# Mutating an antibody against a helix-turn-helix regulator

The surface this antibody covers combines a largely hydrophobic patch, formed by neighboring helices, with loops that expose backbone groups and a scattering of basic side chains. It belongs to a helix-turn-helix transcriptional regulator from Limosilactobacillus mucosae. All structures and outcomes here are computed, and none has been confirmed by experiment.

Target sequence: MKRARLRQERLERGMSYQDVANELGISSVYVRKIESGDRNPGFVTALRFGNLFGVGAKELFPDIFLQAYDTKRTKKGEKNGKR

Starting antibody Fv: VH: QVQLPESGPRLVKPSETLSLTCSVSGESISSDDGKFTWIRQHPGKGLEWIGNIFGDGTTNYSPSLKTRLTISIDTSKNQFYLRLNSATAADTAVYYCARDSRIPFGGGLSTDAMGVWGQGTTVTVSS VL: DIVMTQSPLSLPVTPGEPASISCRSSQSYLYDLGLLVNDWYLQKPGQSPQLLIYLASNRLSGVPDRFSGSGSGTYFTLKISRVEAEDVGVYYCMQMLQFPLTFGQGTKVEIK

A model of the two together, with the target as the first chain:
């Protein structure tokens, strides 16, 4: 639901959470929590997901990268307080 | 302040197990996202990543060492360990432990980087 | 494995002069944000490595502003605008995108 593209790419490849964890160098519990949206990856981990699935990190984590963009704009210029 | 002293025997005989301890002070290692790394440096050479371990015991090993390598953690002692079986002279090196931690950077994002290193311990594998 | 190739491997410098070290990865970073997954370390004589630059261009807190990093494609550069005596040591680039994590061979910076 929240990160449906992550789940889709994993299942299409027949991968368990542990299979993804092995590729990305993180725990299988963390993979599951990242996929469910219970936790957010760090920047490098998000990019490793993108590299693994051949899909841009923005498409895998739209909620993070839109939020990160807004945070940068807010800190830089106080342009608007949305979010 | 986080510190990562390494300890263990400085001389190891060929075919024996090289065993090192990294003691973590100034923080707890029990978090799911905590990651601790072993790196070595052969005499006169550059840095080589050996492997890492998370607070929950999940490990990643360098493929070249994987068959002989065990990295483990004891959260109650706040320590993590390196065991390298069947040591040879080629395993002579300075061994470092390091901590990956989240480092905030622009835009409210964070990244993982090895910002804290131990002082290193020299291990010689020799008869 | 991604091979990181540094140039030069030895860099004698005169204090006050600029220095530049390059690092090239053997594999293209195919995603916009993956272009930044490169860290720089300094190992001063007799010391442990210390992180200087993370994600190609971000200085760790406490690193002097004479250090700057940049990258494009497979090519990364560390620059020191005016070398000081305390900057001597071996500089390593490191890729963080793909396991196994790999370092460059090192660039030894020393005072002429």
């Amino acid at each position: 639901m929240k990160r449906a593209r992550l789940r889709q790419e994993r299942l299409e490849r027949g991968m368990s959470y542990q299979d993804v964890a092995n590729e990305l160098g993180i725990s299988s519990v963390y993979v599951r929590k990242i996929e469910s949206g219970d936790r957010n990856p760090g920047f490098v981990t998000a990019l490793r997901f993108g590299n693994l699935f051949g899909v841009g990190a923005k498409e895998l984590f739209p909620d993070i990268f839109l939020q990160a963009y807004d945070t940068k704009r807010t800190k830089k210029g106080e342009k608007n307080g949305k979010r | 302040q986080v510190q990562l002293p390494e300890s263990g025997p400085r001389l190891v005989k060929p075919s024996e197990t090289l065993s090192l301890t990294c003691s973590v002070s100034g923080e707890s290692i029990s978090s799911d996202d905590g990651k601790f790394t072993w790196i070595r440096q052969h005499p006169g050479k550059g840095l080589e990543w050996i492997g890492n371990i998370f607070g929950d015991g999940t490990t990643n090993y360098s493929p070249s060492l994987k068959t002989r390598l065990t990295i483990s953690i004891d959260t109650s002692k706040n320590q993590f360990y390196l065991r390298l079986n069947s040591a040879t002279a080629a395993d002579t090196a300075v061994y470092y432990c390091a901590r990956d931690s989240r480092i905030p950077f622009g835009g409210g994002l964070s990244t993982d980087a090895m910002g804290v290193w131990g002082q290193g311990t020299t291990v010689t594998v020799s008869s | 494995d991604i091979v990181m190739t540094q140039s030069p491997l030895s860099l004698p410098v005169t204090p006050g002069e600029p220095a530049s070290i390059s690092c090239r990865s053997s594999q293209s970073y195919l995603y916009d944000l993956g272009l930044l997954v490169n860290d720089w370390y300094l190992q001063k004589p007799g010391q442990s490595p210390q992180l200087l630059i993370y994600l190609a261009s971000n200085r760790l807190s406490g690193v002097p502003d004479r250090f700057s990093g940049s990258g494009s494609g497979t090519y990364f550069t560390l620059k020191i605008s005016r070398v000081e005596a305390e900057d001597v040591g071996v500089y390593y680039c490191m890729q963080m995108l793909q396991f196994p994590l790999t370092f460059g061979q090192g660039t030894k910076v020393e005072i002429k």

Numbering runs sequentially along each chain. Antibody residues are marked heavy-chain or light-chain, and unmarked residues belong to the target.

At the start, heavy-chain F105 and L109 join light-chain L33 and L55 around F43. The third light-chain binding loop meets R48, while the second heavy-chain loop rests on G25 and I26. Each step mutates the template, meaning the best design so far.

## Step 1: heavy-chain N60L, F105Y and T111M

Given heavy-chain N60L, F105Y and T111M, the antibody is predicted to bind worse, so the template stays. The leucine touches N22 and G25 but cannot make asparagine's hydrogen bond to the G25 backbone. The tyrosine remains against F43, joined by the methionine, while light-chain L97 loses its hold on R48. The lost hydrogen bonds may outweigh the added packing.

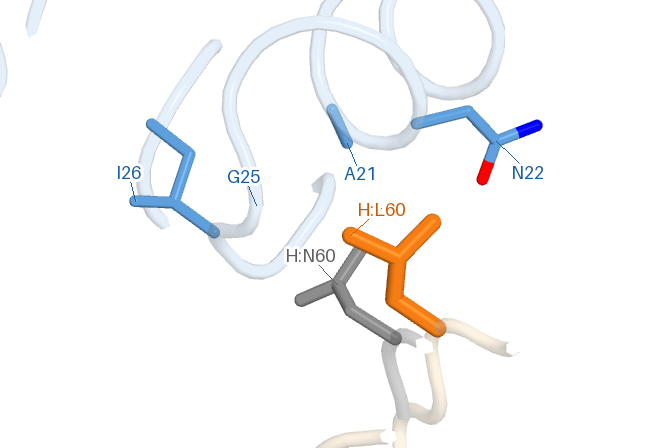
Heavy-chain N60L near N22 and G25, with the old side chain gray, the new one orange and target residues blue. In every panel, a dashed line is a polar contact in that particular model; some don't hold up in repeat predictions, and the text doesn't count them.

## Step 2: heavy-chain D56F, S110K and D112P

Heavy-chain D56F, S110K and D112P appear to impair predicted binding severely and are dropped. In the template, the serine pairs its backbone with that of F43, and the aspartates graze S27 and V44. The variant cannot be placed reliably, so its contacts are unknown. Proline could distort the loop, and added positive charge may suit this basic surface poorly.

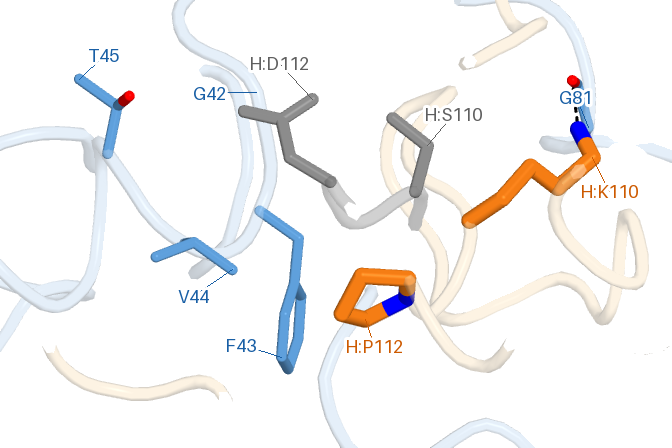
Heavy-chain S110K and D112P beside G42, F43, V44 and T45.

## Step 3: heavy-chain D112N, light-chain N38P and M96E

Heavy-chain D112N with light-chain N38P and M96E: a large predicted regression from the template. Beforehand, light-chain M96 hydrogen-bonds to R48 through its backbone, and the other two positions make little or no contact. No dependable structure emerges to explain the loss, though proline may disturb the first light-chain loop.

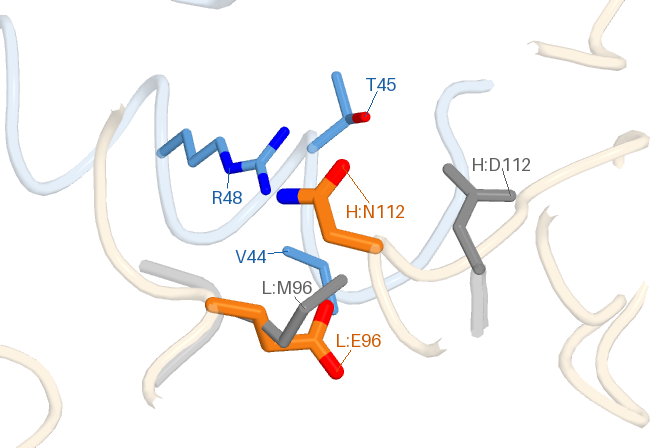
Light-chain M96E and heavy-chain D112N, laid onto the template's pose near V44, T45 and R48.

## Step 4: heavy-chain D32W, light-chain L101Y

With heavy-chain D32W and light-chain L101Y, the antibody is expected to bind much as before, and neither is kept. Where the aspartate only brushes R39, tryptophan spreads over V29, Y30, K33 and R39, and its backbone bonds to S27. The tyrosine finds no lasting contact, and light-chain L97 loses packing on L47, R48 and N51 as the antibody shifts. Gains and losses plausibly cancel.

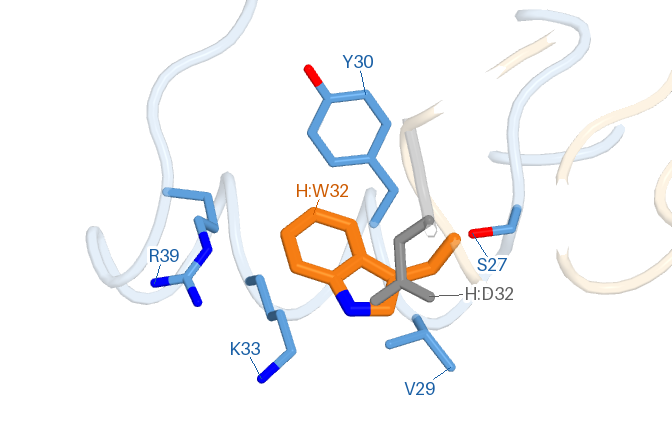
Heavy-chain D32W with S27, V29, Y30, K33 and R39.

## Step 5: heavy-chain T58E, light-chain V37Y

Heavy-chain T58E and light-chain V37Y appear to weaken modelled binding greatly and are discarded. The original threonine lies against I26, and the valine against V44 and L47. The variant's placement is uncertain, but a charge or a bulky ring may fit badly where compact side chains meet hydrophobic ones.

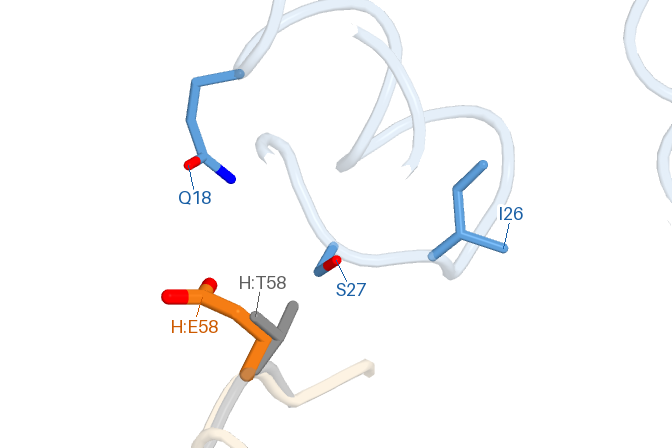
Heavy-chain T58E, overlaid on the template's pose near Q18, I26 and S27.

## Step 6: heavy-chain R102F, light-chain L55S

Heavy-chain R102F with light-chain L55S: essentially no predicted change from the template, which stays. The arginine has no stable partner, whereas phenylalanine reaches K82 and R83 at the target's tail. Serine gives up most of leucine's contact with F43. The antibody also shifts, so these could be offsetting effects or two unimportant ones.

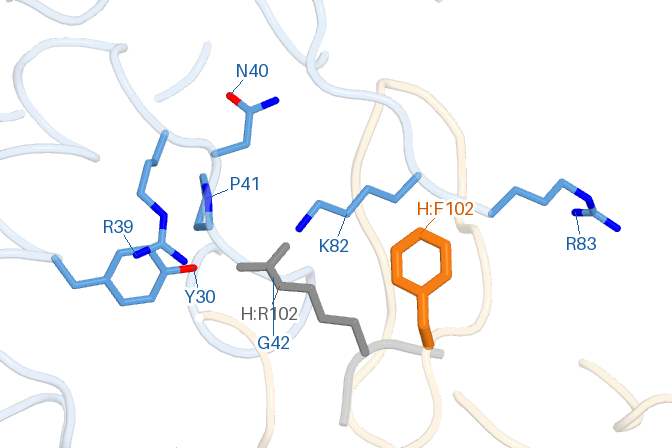
Heavy-chain R102F with Y30, R39, N40, K82 and R83.

## Step 7: heavy-chain G106V, light-chain D32E

If the antibody receives heavy-chain G106V and light-chain D32E, it is predicted to bind better. Valine supplies a hydrophobic contact with F65 that glycine lacks. Aspartate only skims K58, but glutamate, one carbon longer, lies along G56, A57 and K58 and hydrogen-bonds to the backbone of the latter two. Extra reach at either position could explain the gain, and both mutations enter the template.

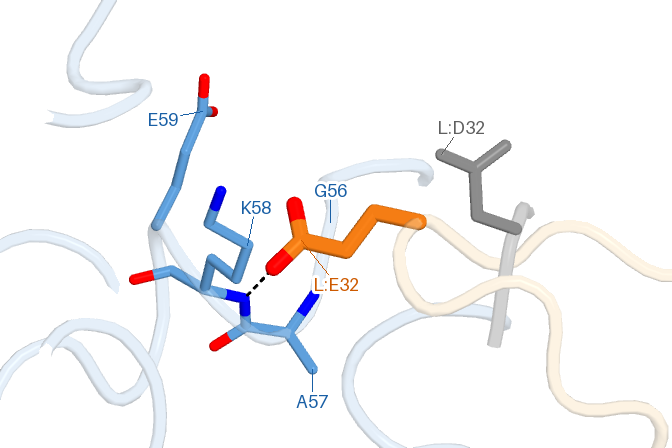
Light-chain D32E beside G56, A57 and K58.

## Step 8: heavy-chain S110E and D112S, light-chain L30H

Heavy-chain S110E and D112S with light-chain L30H appear to improve computed binding, and all three are carried forward. The glutamate keeps the backbone bond to F43, the new serine loses aspartate's contact with V44, and the histidine has no regular partner. These contacts do not explain the gain. It may come from a shift that brings light-chain L33 onto L47 and light-chain L36 onto F43.

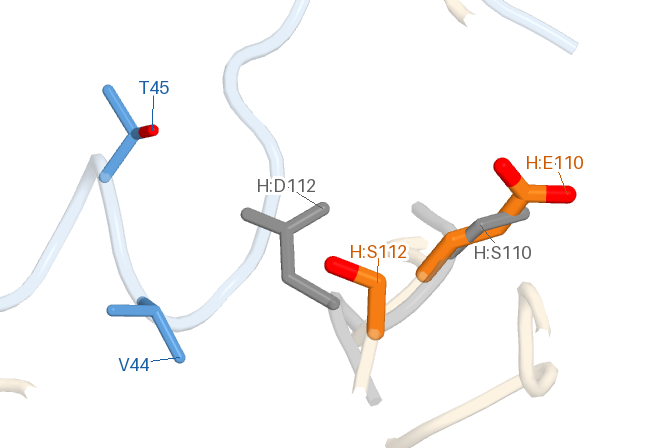
Heavy-chain S110E and D112S near V44 and T45.

## Step 9: heavy-chain G108N, L109F and E110S

Heavy-chain G108N, L109F and E110S: a steep predicted decline from the template. The asparagine adds a hydrogen bond to Q67, and the serine preserves the backbone bond to F43. Leucine's contacts with N40, F43 and I64 give way to a broader phenylalanine footprint that includes P41, A46 and F65. However, light-chain L33 and L36 come away from L47 and F43. More local contact may come at the cost of the overall fit.

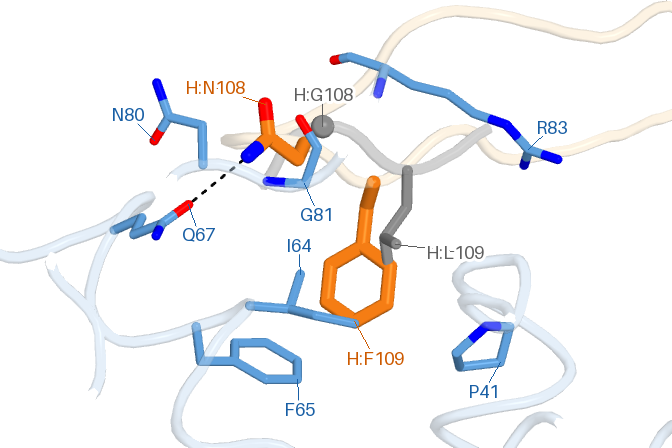
Heavy-chain L109F and G108N with P41, I64, F65 and Q67.

## Step 10: heavy-chain N60Y and L109P, light-chain Y31L

Given heavy-chain N60Y and L109P and light-chain Y31L, the antibody is expected to bind far worse, so the template stands. The mutations replace the asparagine bonded to G25, the leucine against N40, F43 and I64, and the tyrosine on G50 and N51. With separate parts of the interface altered and no trustworthy new structure, no single mutation can be blamed.

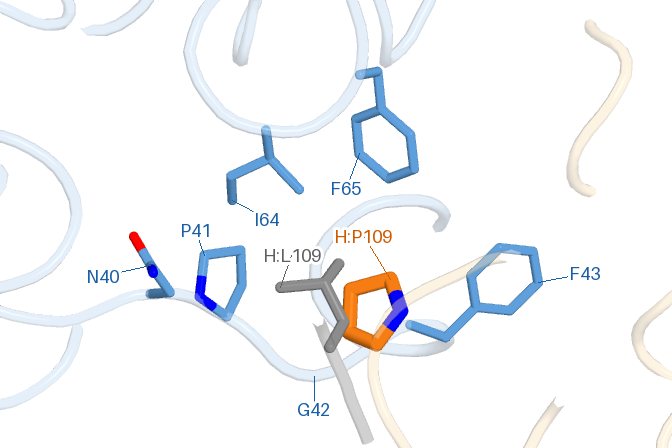
Heavy-chain L109P among N40, F43, I64 and F65.

## Step 11: heavy-chain D33Y, light-chain E32Q and M96A

Heavy-chain D33Y with light-chain E32Q and M96A appears to reduce predicted binding sharply, and the set is dropped. In this template the aspartate forms a salt bridge with R39, the glutamate has no persistent contact, and the methionine's backbone bonds to R48. The new arrangement is unresolved, but removing acidic groups, including the salt bridge, may contribute.

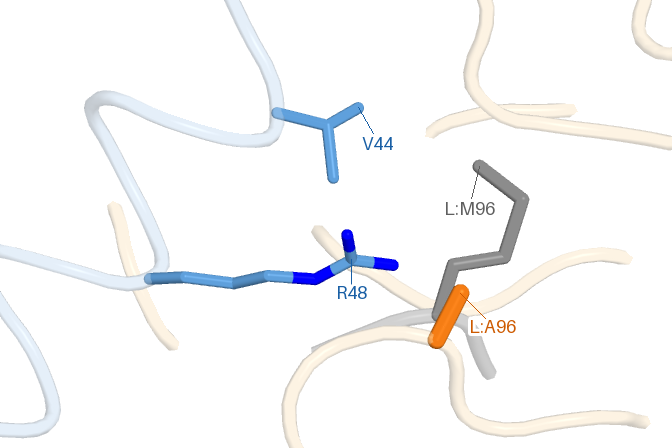
Light-chain M96A near V44 and R48.

## Step 12: heavy-chain T58S, light-chain L55I and Q98E

Heavy-chain T58S with light-chain L55I and Q98E: a predicted regression from the template. Serine, lacking threonine's methyl group, touches S27 instead of I26. Isoleucine stays on F43, and glutamate turns a faint contact with N51 into a hydrogen bond. As the antibody moves, heavy-chain L109 leaves N40 and light-chain L36 leaves F43, suggesting that even modest substitutions can unsettle packing elsewhere.

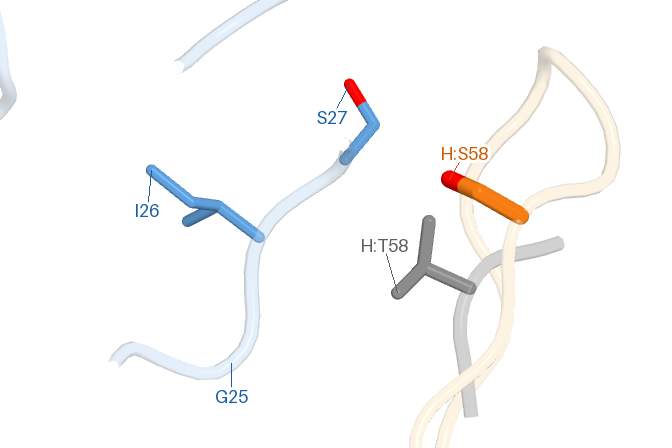
Heavy-chain T58S beside G25, I26 and S27.

## Step 13: heavy-chain L109G, light-chain L101D

With heavy-chain L109G and light-chain L101D, the antibody is predicted to bind far worse, and neither is kept. Glycine removes the side chain that meets N40, F43 and I64, while aspartate replaces a leucine that hardly reaches R48. The complex is too uncertain to read, although lost hydrophobic packing is a reasonable suspect.

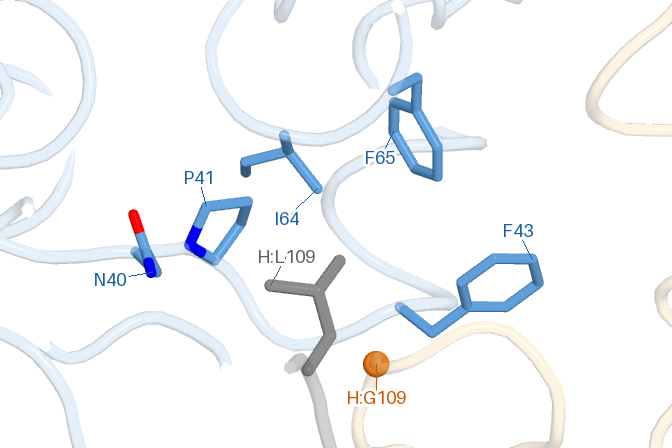
Heavy-chain L109G, superimposed on the template's pose near N40, F43 and I64.

## Step 14: heavy-chain G108P, light-chain F99Y

Heavy-chain G108P and light-chain F99Y appear to have little effect on modelled binding, so the template is unchanged. Proline gains a contact with I64. Tyrosine retains phenylalanine's packing on L24, G25 and R48 and adds a hydrogen bond to R48. That bond may do little more than replace bonds to water, but the contacts alone do not explain the flat result.

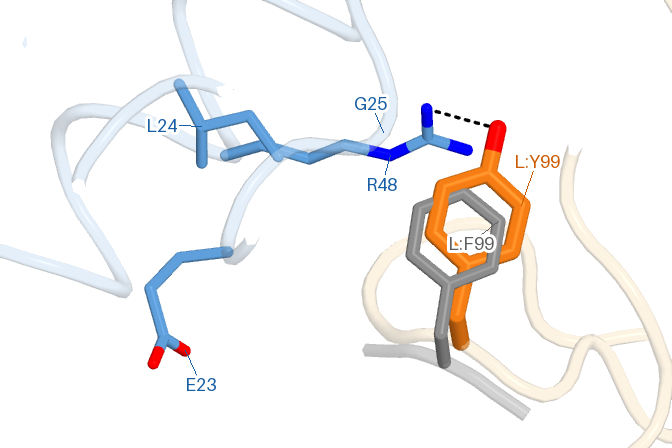
Light-chain F99Y with L24, G25 and R48.

## Step 15: heavy-chain S112E, light-chain L35T and L36S

Heavy-chain S112E with light-chain L35T and L36S: a predicted improvement on the template, and all three are kept. Where heavy-chain S112 makes no lasting contact, glutamate hydrogen-bonds to the backbone of F43, V44 and T45 and to the T45 side chain. These residues begin a helix, where exposed backbone NH groups suit a carboxylate. This capping probably helps, though it is not isolated: light-chain T35 also takes over the F43 contact from its neighbor, and heavy-chain D32 gains salt bridges with K33 and R39.

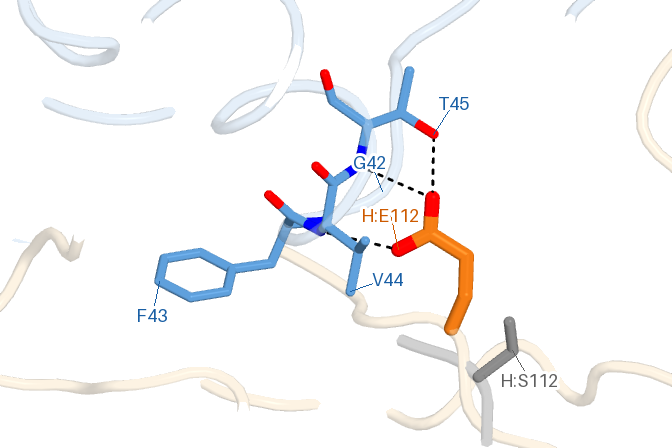
Heavy-chain S112E beside G42, F43, V44 and T45.

## The resulting design

The best design is that of step 15, which is predicted to bind far better than the start and has a confidently modelled interface. It carries heavy-chain G106V, S110E and D112E (by way of serine), with light-chain L30H, D32E, L35T and L36S.

Final sequence: VH: QVQLPESGPRLVKPSETLSLTCSVSGESISSDDGKFTWIRQHPGKGLEWIGNIFGDGTTNYSPSLKTRLTISIDTSKNQFYLRLNSATAADTAVYYCARDSRIPFVGGLETEAMGVWGQGTTVTVSS VL: DIVMTQSPLSLPVTPGEPASISCRSSQSYHYELGTSVNDWYLQKPGQSPQLLIYLASNRLSGVPDRFSGSGSGTYFTLKISRVEAEDVGVYYCMQMLQFPLTFGQGTKVEIK

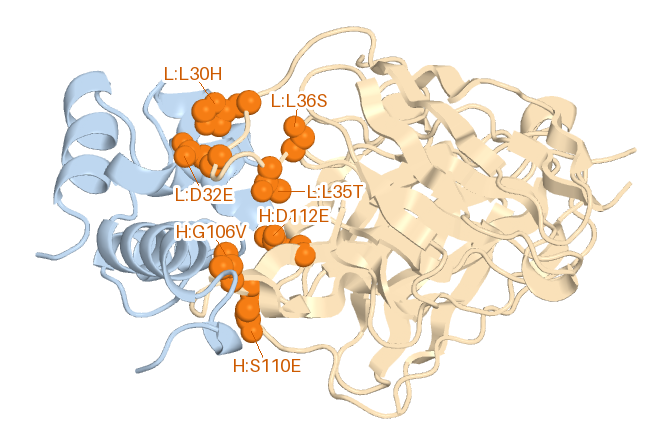
The final complex, with the target pale blue, the antibody pale orange and side chains that differ from the start as orange spheres.

## What this target wants from a binder

The predictions favor hydrophobic cover over F43, V44 and F65, supplied by heavy-chain F105 and L109 and light-chain L33, V37 and L55. Leucine looks the safest choice at heavy-chain 109: variants with phenylalanine, proline or glycine all fare far worse, though each carries other mutations.

Around that core, they favor acidic side chains with enough reach. Heavy-chain E112 caps the helix beginning at F43, light-chain E32 bonds to Y69 and the A57 backbone, and heavy-chain D32 and D33 meet the basic patch of K33 and R39. They also favor keeping heavy-chain T58 and N60 against the loop at G25 and I26, and the backbones of light-chain M96 and L97 against R48.

Because the mutations come in groups, the cautions are tentative. The predictions argue against removing the R39 salt bridge, adding positive charge beside F43, or putting a bulky ring at light-chain 37. They also discourage proline at heavy-chain 109 or 112 or light-chain 38, and new contacts that come at the expense of existing ones.